The target is an HPr family phosphocarrier protein from Thiopseudomonas alkaliphila.

Target sequence: MLTTQLTIVNQRGLHGRASMKFVELARRFPCEIQAGTSLEQLVDGKNILSLMLLAAAKGQQIVITAKGEAQQEAITALTELVEAGFYEEQ

Starting antibody Fv, numbered sequentially along each chain: VH: EVKLQESGPSLVKPSQTLSLTCSVTGDSATFDEWSWIRQFPGNRLEYMGFVELGGSTYYNPSLKSRISITRDTSKNQYYLDLNSVTTEDTAVYYCANLLFGYWGQGTTVTVSS VL: DIELTQSPATLSVTPGNSVSISCRASQSISAAGGFKFLFWYQQKSHESPRLLIKYADELASGIPSRFSGSGSGTDFTLSINSVETEDLAVYFCQQENYNGTTFGGGTKLEIK

Folding the sequences together gives this model.
Amino acid sequence: MLTTQLTIVNQRGLHGRASMKFVELARRFPCEIQAGTSLEQLVDGKNILSLMLLAAAKGQQIVITAKGEAQQEAITALTELVEAGFYEEQ
Amino acid sequence: EVKLQESGPSLVKPSQTLSLTCSVTGDSATFDEWSWIRQFPGNRLEYMGFVELGGSTYYNPSLKSRISITRDTSKNQYYLDLNSVTTEDTAVYYCANLLFGYWGQGTTVTVSS
Amino acid sequence: DIELTQSPATLSVTPGNSVSISCRASQSISAAGGFKFLFWYQQKSHESPRLLIKYADELASGIPSRFSGSGSGTDFTLSINSVETEDLAVYFCQQENYNGTTFGGGTKLEIK
């Protein structure tokens, strides 16, 4: 299992459009992917409603875990997406 | 099955405000964002903006001074207001949830004296 | 804003043959893990647009496998293998970038 902690950098944070980008990218990988505001509050990273409810804002930290086949590739891709601010205004 | 339907006037005079309603029926519990797109004569599509379930909006900069997108979640309705229209605003207006690929049937609005 | 230029504007094809439609962006379309924010739509006469291709190369739900998308950077292609008469439509590319969504001008596919 791989774990990373990232800062939300886009103005709107993890709102619906950003959450959908996360979910659709995560669904391209066979591994289990979870995300949350802490390791104790992880939700399914392939579930749009669960991610939206995190309501992570610009400047807040999120934790992403990946477990299984292609876990490193998943972490790398999701890290790139989050660090790019979901390709939204920062 | 989710259905989106646009309604409002088909004829608006120049300088007036164009007001449209998008009514959503069916199971849309996972939808959190509602967009307006218009299509001009000659097929060109223009993205106008969206409103989120929480009330946050995005507007195309070319329309930003004239556009307002709002919602009434108790009615499952989403509204477009476009101020100070001209004949160049004549188009078919669509509401859509682009995240899931749902589009309304469109409503034709003509701006003419 | 990223300008999308489609070519050709009109394309005529005999059923059973294959076609390609080009979409060129004025700036590179960003990607994370091969994830490109470019989409293709089909619009038949008197209908609203229908999503065909997501993220440049992913087939949308319910779309026949004769449709496919490819490309990267500024150059993207929609391909239709073995065109059917029901494919008569206008096809649009669409992109999403930092605070901007734009559409291509459309390509009309005519069936001979």

All structures and outcomes here are computational predictions, not laboratory measurements.

What happens when the starting design receives light-chain Ala31Asp + Phe35Leu + Asn99Asp? It ranks higher and becomes the template, the best design so far, on which the next step builds. In CDR-L3, Asn99 only grazes target Arg12 and Glu89, whereas Asp99 forms a salt bridge with Arg12, albeit near the like-charged Glu88. In CDR-L1, Leu35 covers the same target residues as the phenylalanine (Lys21, Glu24, Leu25 and Arg28), and position 31 keeps its backbone hydrogen bond to target Tyr87. The salt bridge is a plausible source of the gain, but the replacements are not tested separately.

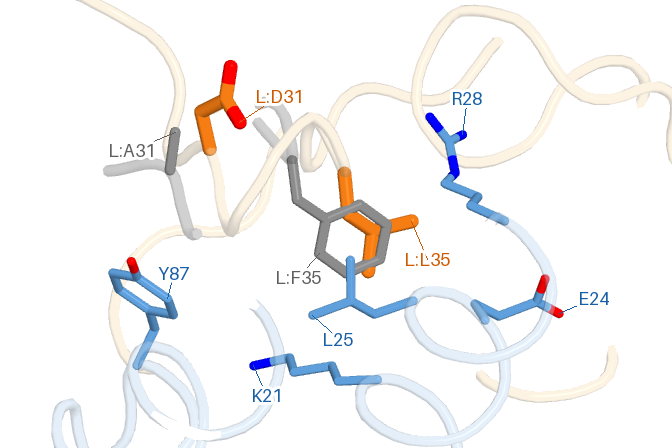
Light-chain Phe35Leu and Ala31Asp with target Lys21, Glu24, Leu25, Arg28 and Tyr87; old side chains are gray, new ones orange and target residues blue. Only one of the repeated predictions is pictured each time, with dashes for its possible hydrogen bonds; some don't hold up in repeat predictions, and the text doesn't count them.

How does light-chain Ala32Thr + Phe37Met + Tyr98Asp fare? It scores below the template and is dropped. Thr32 adds hydrogen bonding to target Tyr87, while Met37 and Asp98 keep their predecessors' partners. However, aromatic rings leave the neighborhood of Tyr87, and Asp98 puts an acid against target Glu88. Heavy-chain Phe50 and Glu52 also lose touch with target Arg17 and Arg12, respectively. Any of these could contribute.

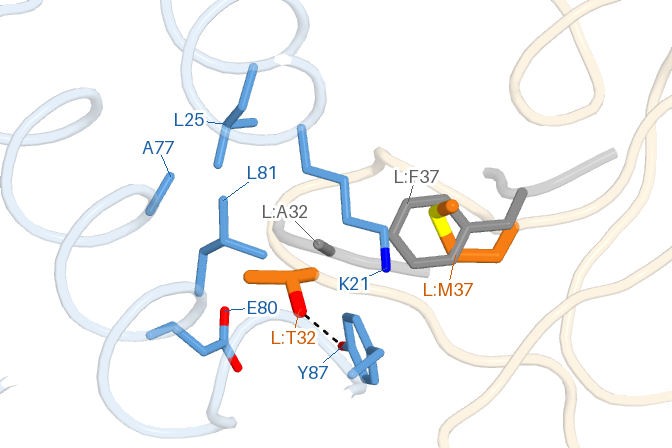
Light-chain Ala32Thr and Phe37Met with target Lys21, Leu25, Ala77, Glu80, Leu81 and Tyr87.

Does a longer acid, light-chain Asp31Glu, matter? It is predicted to be neutral, so Asp31 stays. Both residues hydrogen-bond to target Tyr87 through their backbone, which probably makes side-chain length unimportant here.

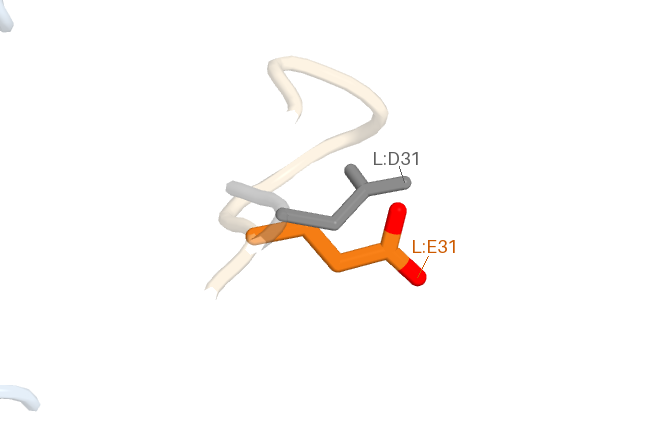
Light-chain Asp31Glu, with no target residue close enough to be drawn.

What about heavy-chain Leu99Ile + light-chain Ala32Val? The pair is predicted to stabilize the complex, and both enter the template. Ile99, in CDR-H3, rests against target Gly16, Arg17 and Met20 just as leucine does. The clearer change is in CDR-L1, where Ala32 touches target Leu81 and Tyr87 and Val32 also reaches Leu25 and Glu80. Fuller packing of this largely hydrophobic patch may outweigh the lost backbone hydrogen bond from light-chain Asp31 to Tyr87, though the isoleucine could share the credit.

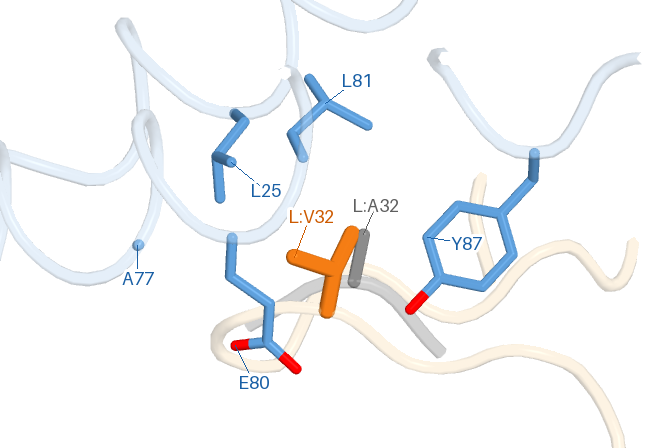
Light-chain Ala32Val with target Leu25, Ala77, Glu80, Leu81 and Tyr87.

Where does light-chain Leu35Phe + Tyr98Arg + Gly100Ser land? It ranks about level with the template, which is kept. Phe35 adds target Lys21 to the leucine's current partners, Glu24, Leu25 and Arg28. Arg98 still lies against target Tyr87 and Glu88 but lacks the tyrosine's backbone hydrogen bond to Tyr87, and position 100 makes no steady contact either way. Gains and losses may cancel.

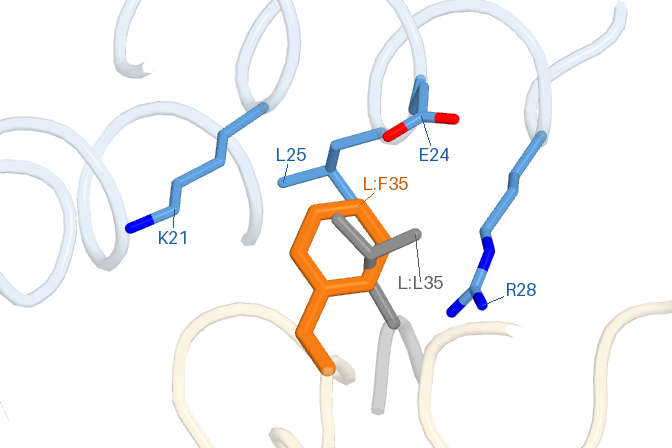
Light-chain Leu35Phe with target Lys21, Glu24, Leu25 and Arg28.

What comes of light-chain Leu35Val + Tyr55Ser + Tyr98Phe? The design ranks far lower and is discarded. Val35 keeps the leucine's partners with a shorter side chain. In CDR-L2, Ser55 offers target Glu24 a hydrogen bond in place of the tyrosine's packing, and Phe98 lacks the backbone hydrogen bond to target Tyr87. Light-chain Phe37 also loses Tyr87, and heavy-chain Phe100 slips off target Met20. Reduced bulk around Glu24 may loosen the wider fit, but no single replacement can be blamed.

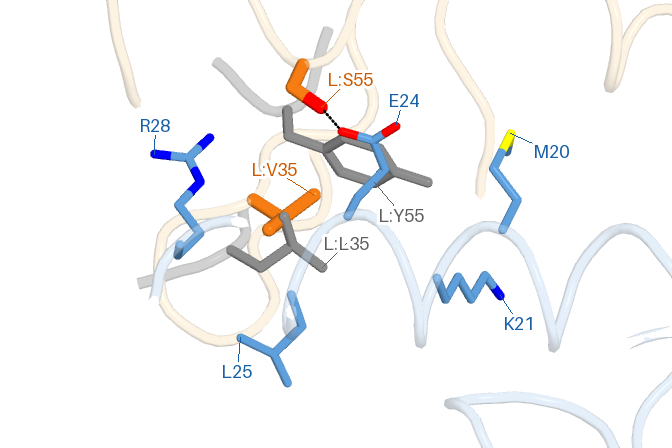
Light-chain Leu35Val and Tyr55Ser with target Met20, Lys21, Glu24, Leu25 and Arg28.

And light-chain Leu35Gly + Thr101Gly? This step is predicted to be strongly deleterious, and the template stands. Gly35 only brushes target Glu24 and Arg28 and no longer reaches Leu25, while position 101 gives up a faint contact with target Arg17. The pose shifts, and heavy-chain Glu33 loses its salt bridge to target Arg12. Leu35 has much more packing to lose than Thr101, making it the likelier cause, although glycine could make either loop more flexible.

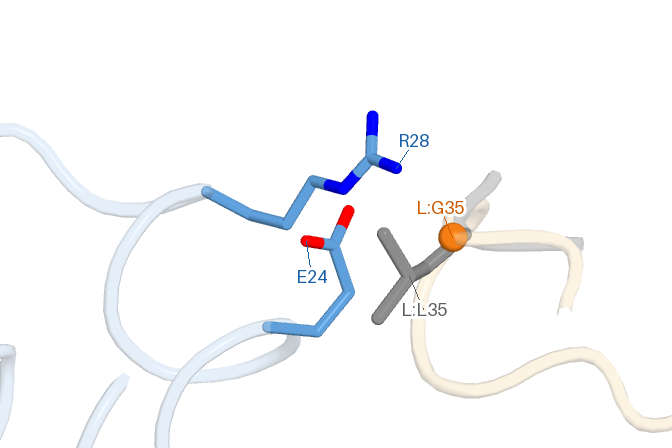
Light-chain Leu35Gly with target Glu24 and Arg28, the old binder laid onto the new pose.

What does light-chain Tyr55Arg do on its own? It scores far below the template, so the tyrosine remains. Arg55 keeps the packing against target Glu24 and adds a salt bridge, yet light-chain Val32 loses target Glu80 and light-chain Phe37 loses target Tyr87. Those contacts also vanish in the step containing Ser55, suggesting that the ring helps seat the light chain in a way that a polar bond to Glu24 cannot replace.

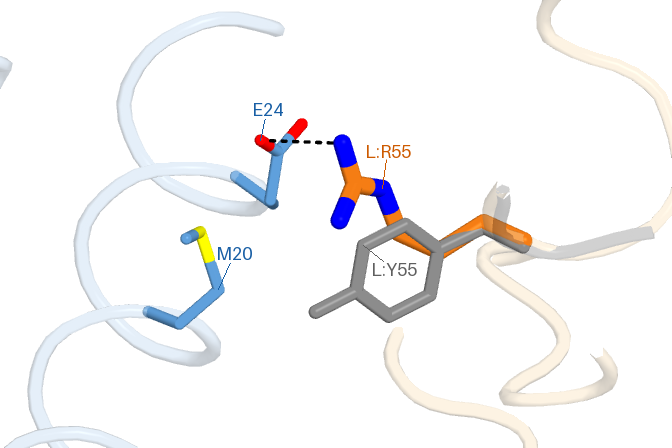
Light-chain Tyr55Arg with target Met20 and Glu24, the old binder laid onto the new pose.

How does the complex respond to light-chain Gly33Ile? The replacement is predicted to destabilize it and is not kept. Gly33 skims target Leu25, Ala77 and Glu80. Ile33 packs against Ala77, but neighboring Val32 loses target Glu80 and Leu81, and light-chain Tyr98 loses its backbone hydrogen bond to target Tyr87. A bulky side chain here seems to lever CDR-L1 away from its patch.

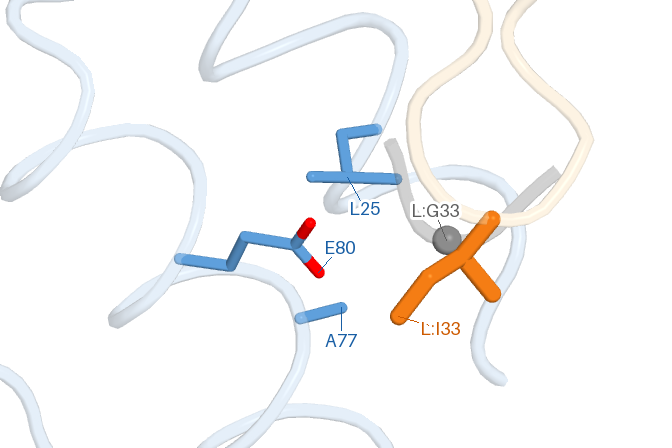
Light-chain Gly33Ile with target Leu25, Ala77 and Glu80.

What is the effect of light-chain Phe37Met alone? It ranks lower, and Phe37 stays. The phenylalanine spans target Lys21 and Tyr87, whereas methionine here holds only Lys21. The earlier design containing Met37 retains the Tyr87 contact and still scores below its template, so the ring's flat, rigid shape may matter more than simply reaching that residue.

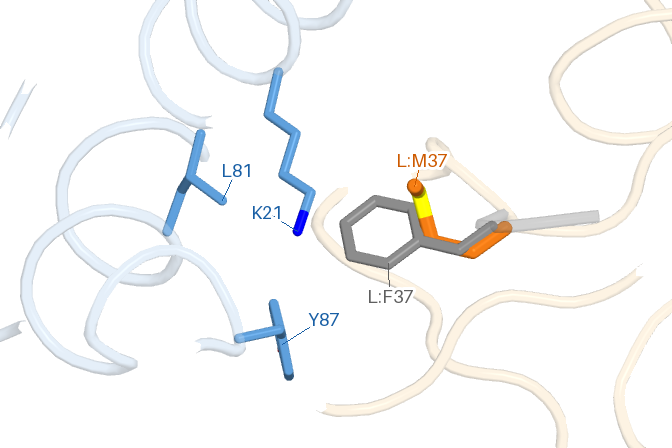
Light-chain Phe37Met with target Lys21, Leu81 and Tyr87.

How about heavy-chain Glu52Gly + light-chain Gly33Arg? The combination ranks much lower and is set aside. Gly52 surrenders the packing between CDR-H2 and target Arg12. Arg33 reaches target Ala77 and forms a salt bridge with Glu80, but light-chain Val32 loses Glu80, as it does beside Ile33. Crowding at position 33 may again be at work, though its share cannot be separated from the loss of Glu52.

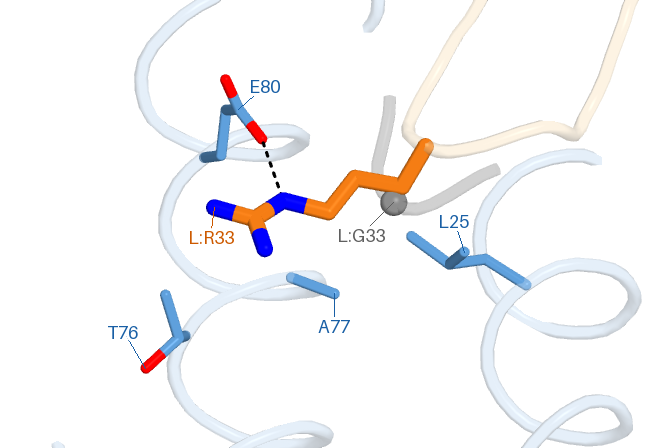
Light-chain Gly33Arg with target Leu25, Thr76, Ala77 and Glu80.

What does light-chain Ser30Ile bring? It is predicted to be beneficial and joins the template. Both serine and isoleucine lie against target Tyr87, but isoleucine offers the ring a larger nonpolar surface, a likely reason for the gain. Elsewhere, heavy-chain Phe50 regains contact with target Arg17.

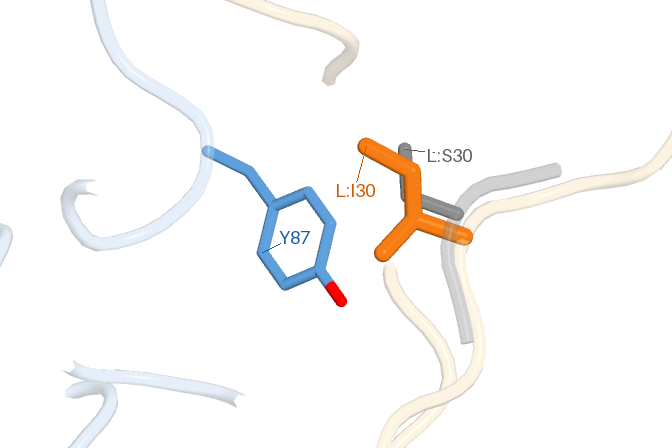
Light-chain Ser30Ile with target Tyr87.

Where does light-chain Asp31Gly + Val32Ala rank? It falls below the template and is dropped. Position 31 merely trades a faint contact with target Glu80 for one with Tyr87. Ala32 gains a backbone hydrogen bond to Tyr87 but no longer reaches target Leu25, and light-chain Ile30 comes off Tyr87. This fits the idea that valine fills the patch better, although a more flexible loop with Gly31 could also contribute.

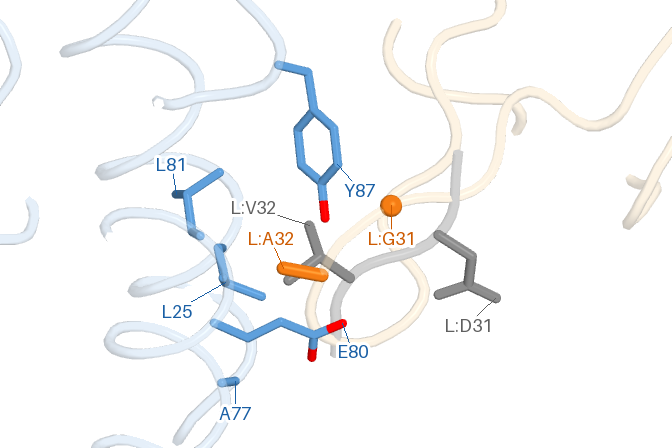
Light-chain Val32Ala and Asp31Gly with target Leu25, Ala77, Glu80, Leu81 and Tyr87.

Does heavy-chain Ser56Tyr make a difference? Its predicted effect is neutral, and the template is unchanged. Ser56, in CDR-H2, has no steady partner, while Tyr56 lies against target Arg12 and hydrogen-bonds to Glu89. Both belong to target loops, where contacts may be worth little, but the contacts alone do not explain the unchanged rank.

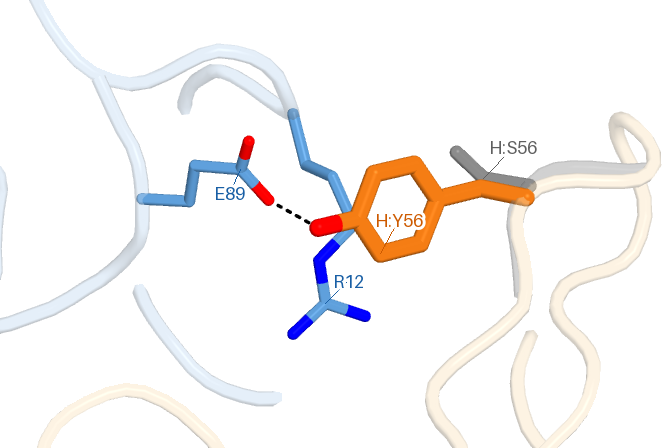
Heavy-chain Ser56Tyr with target Arg12 and Glu89.

What happens with light-chain Asp57Leu? It scores about the same as the template, so Asp57 is retained. The aspartate's salt bridge to target Arg28 gives way to a glancing leucine contact. Arg28 also exchanges a hydrogen bond to the backbone of light-chain Tyr55 for one to that of light-chain Gly33. It appears able to switch partners, leaving this salt bridge dispensable.

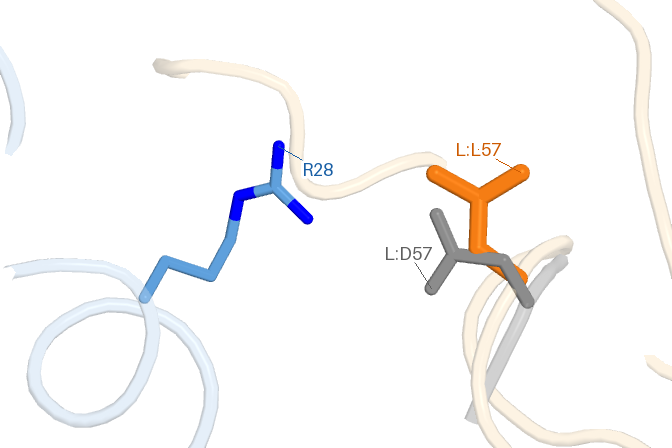
Light-chain Asp57Leu with target Arg28.

The best design overall is the template carrying heavy-chain Leu99Ile and light-chain Ser30Ile + Ala31Asp + Ala32Val + Phe35Leu + Asn99Asp. It ranks far above the starting design, and its interface is predicted with confidence.

Final sequences: VH: EVKLQESGPSLVKPSQTLSLTCSVTGDSATFDEWSWIRQFPGNRLEYMGFVELGGSTYYNPSLKSRISITRDTSKNQYYLDLNSVTTEDTAVYYCANLIFGYWGQGTTVTVSS VL: DIELTQSPATLSVTPGNSVSISCRASQSIIDVGGLKFLFWYQQKSHESPRLLIKYADELASGIPSRFSGSGSGTDFTLSINSVETEDLAVYFCQQENYDGTTFGGGTKLEIK

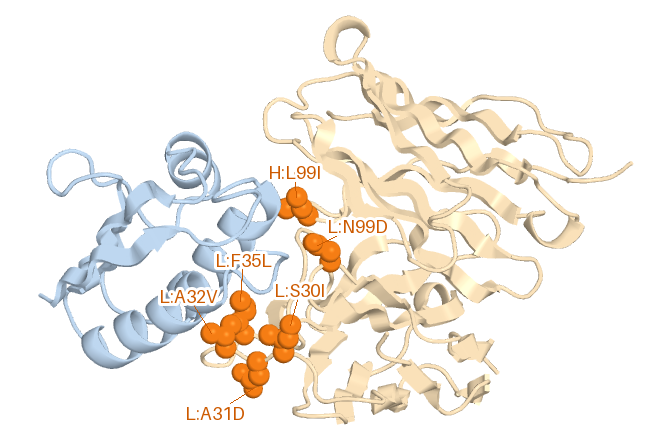
The whole final complex, with the target pale blue, the binder pale orange and side chains that differ from the start shown as orange spheres.

For this target, the predictions favor close hydrophobic packing around Tyr87 and the helical surface bearing Lys21, Glu24, Leu25 and Leu81. The light chain supplies it, with the most direct evidence for isoleucine at 30, glycine at 33, phenylalanine at 37 and tyrosine at 55. Combined replacements also point to valine at 32 and a substantial hydrophobe, leucine or phenylalanine, at 35.

The favored design also meets target Arg12 and Arg17 with acids, including heavy-chain Glu33 and light-chain Glu96 and Asp99, and covers target Met20 with heavy-chain Ile99 and Phe100, though their individual contributions are untested. There is some latitude at heavy-chain 56 and light-chain 31 and 57.

The predictions argue against adding bulk at light-chain 33, replacing the rings at 37 and 55, or shrinking the side chains at 32 and 35. Above all, they discourage giving up packing for a new salt bridge or hydrogen bond to target Glu24, Glu80 or Tyr87.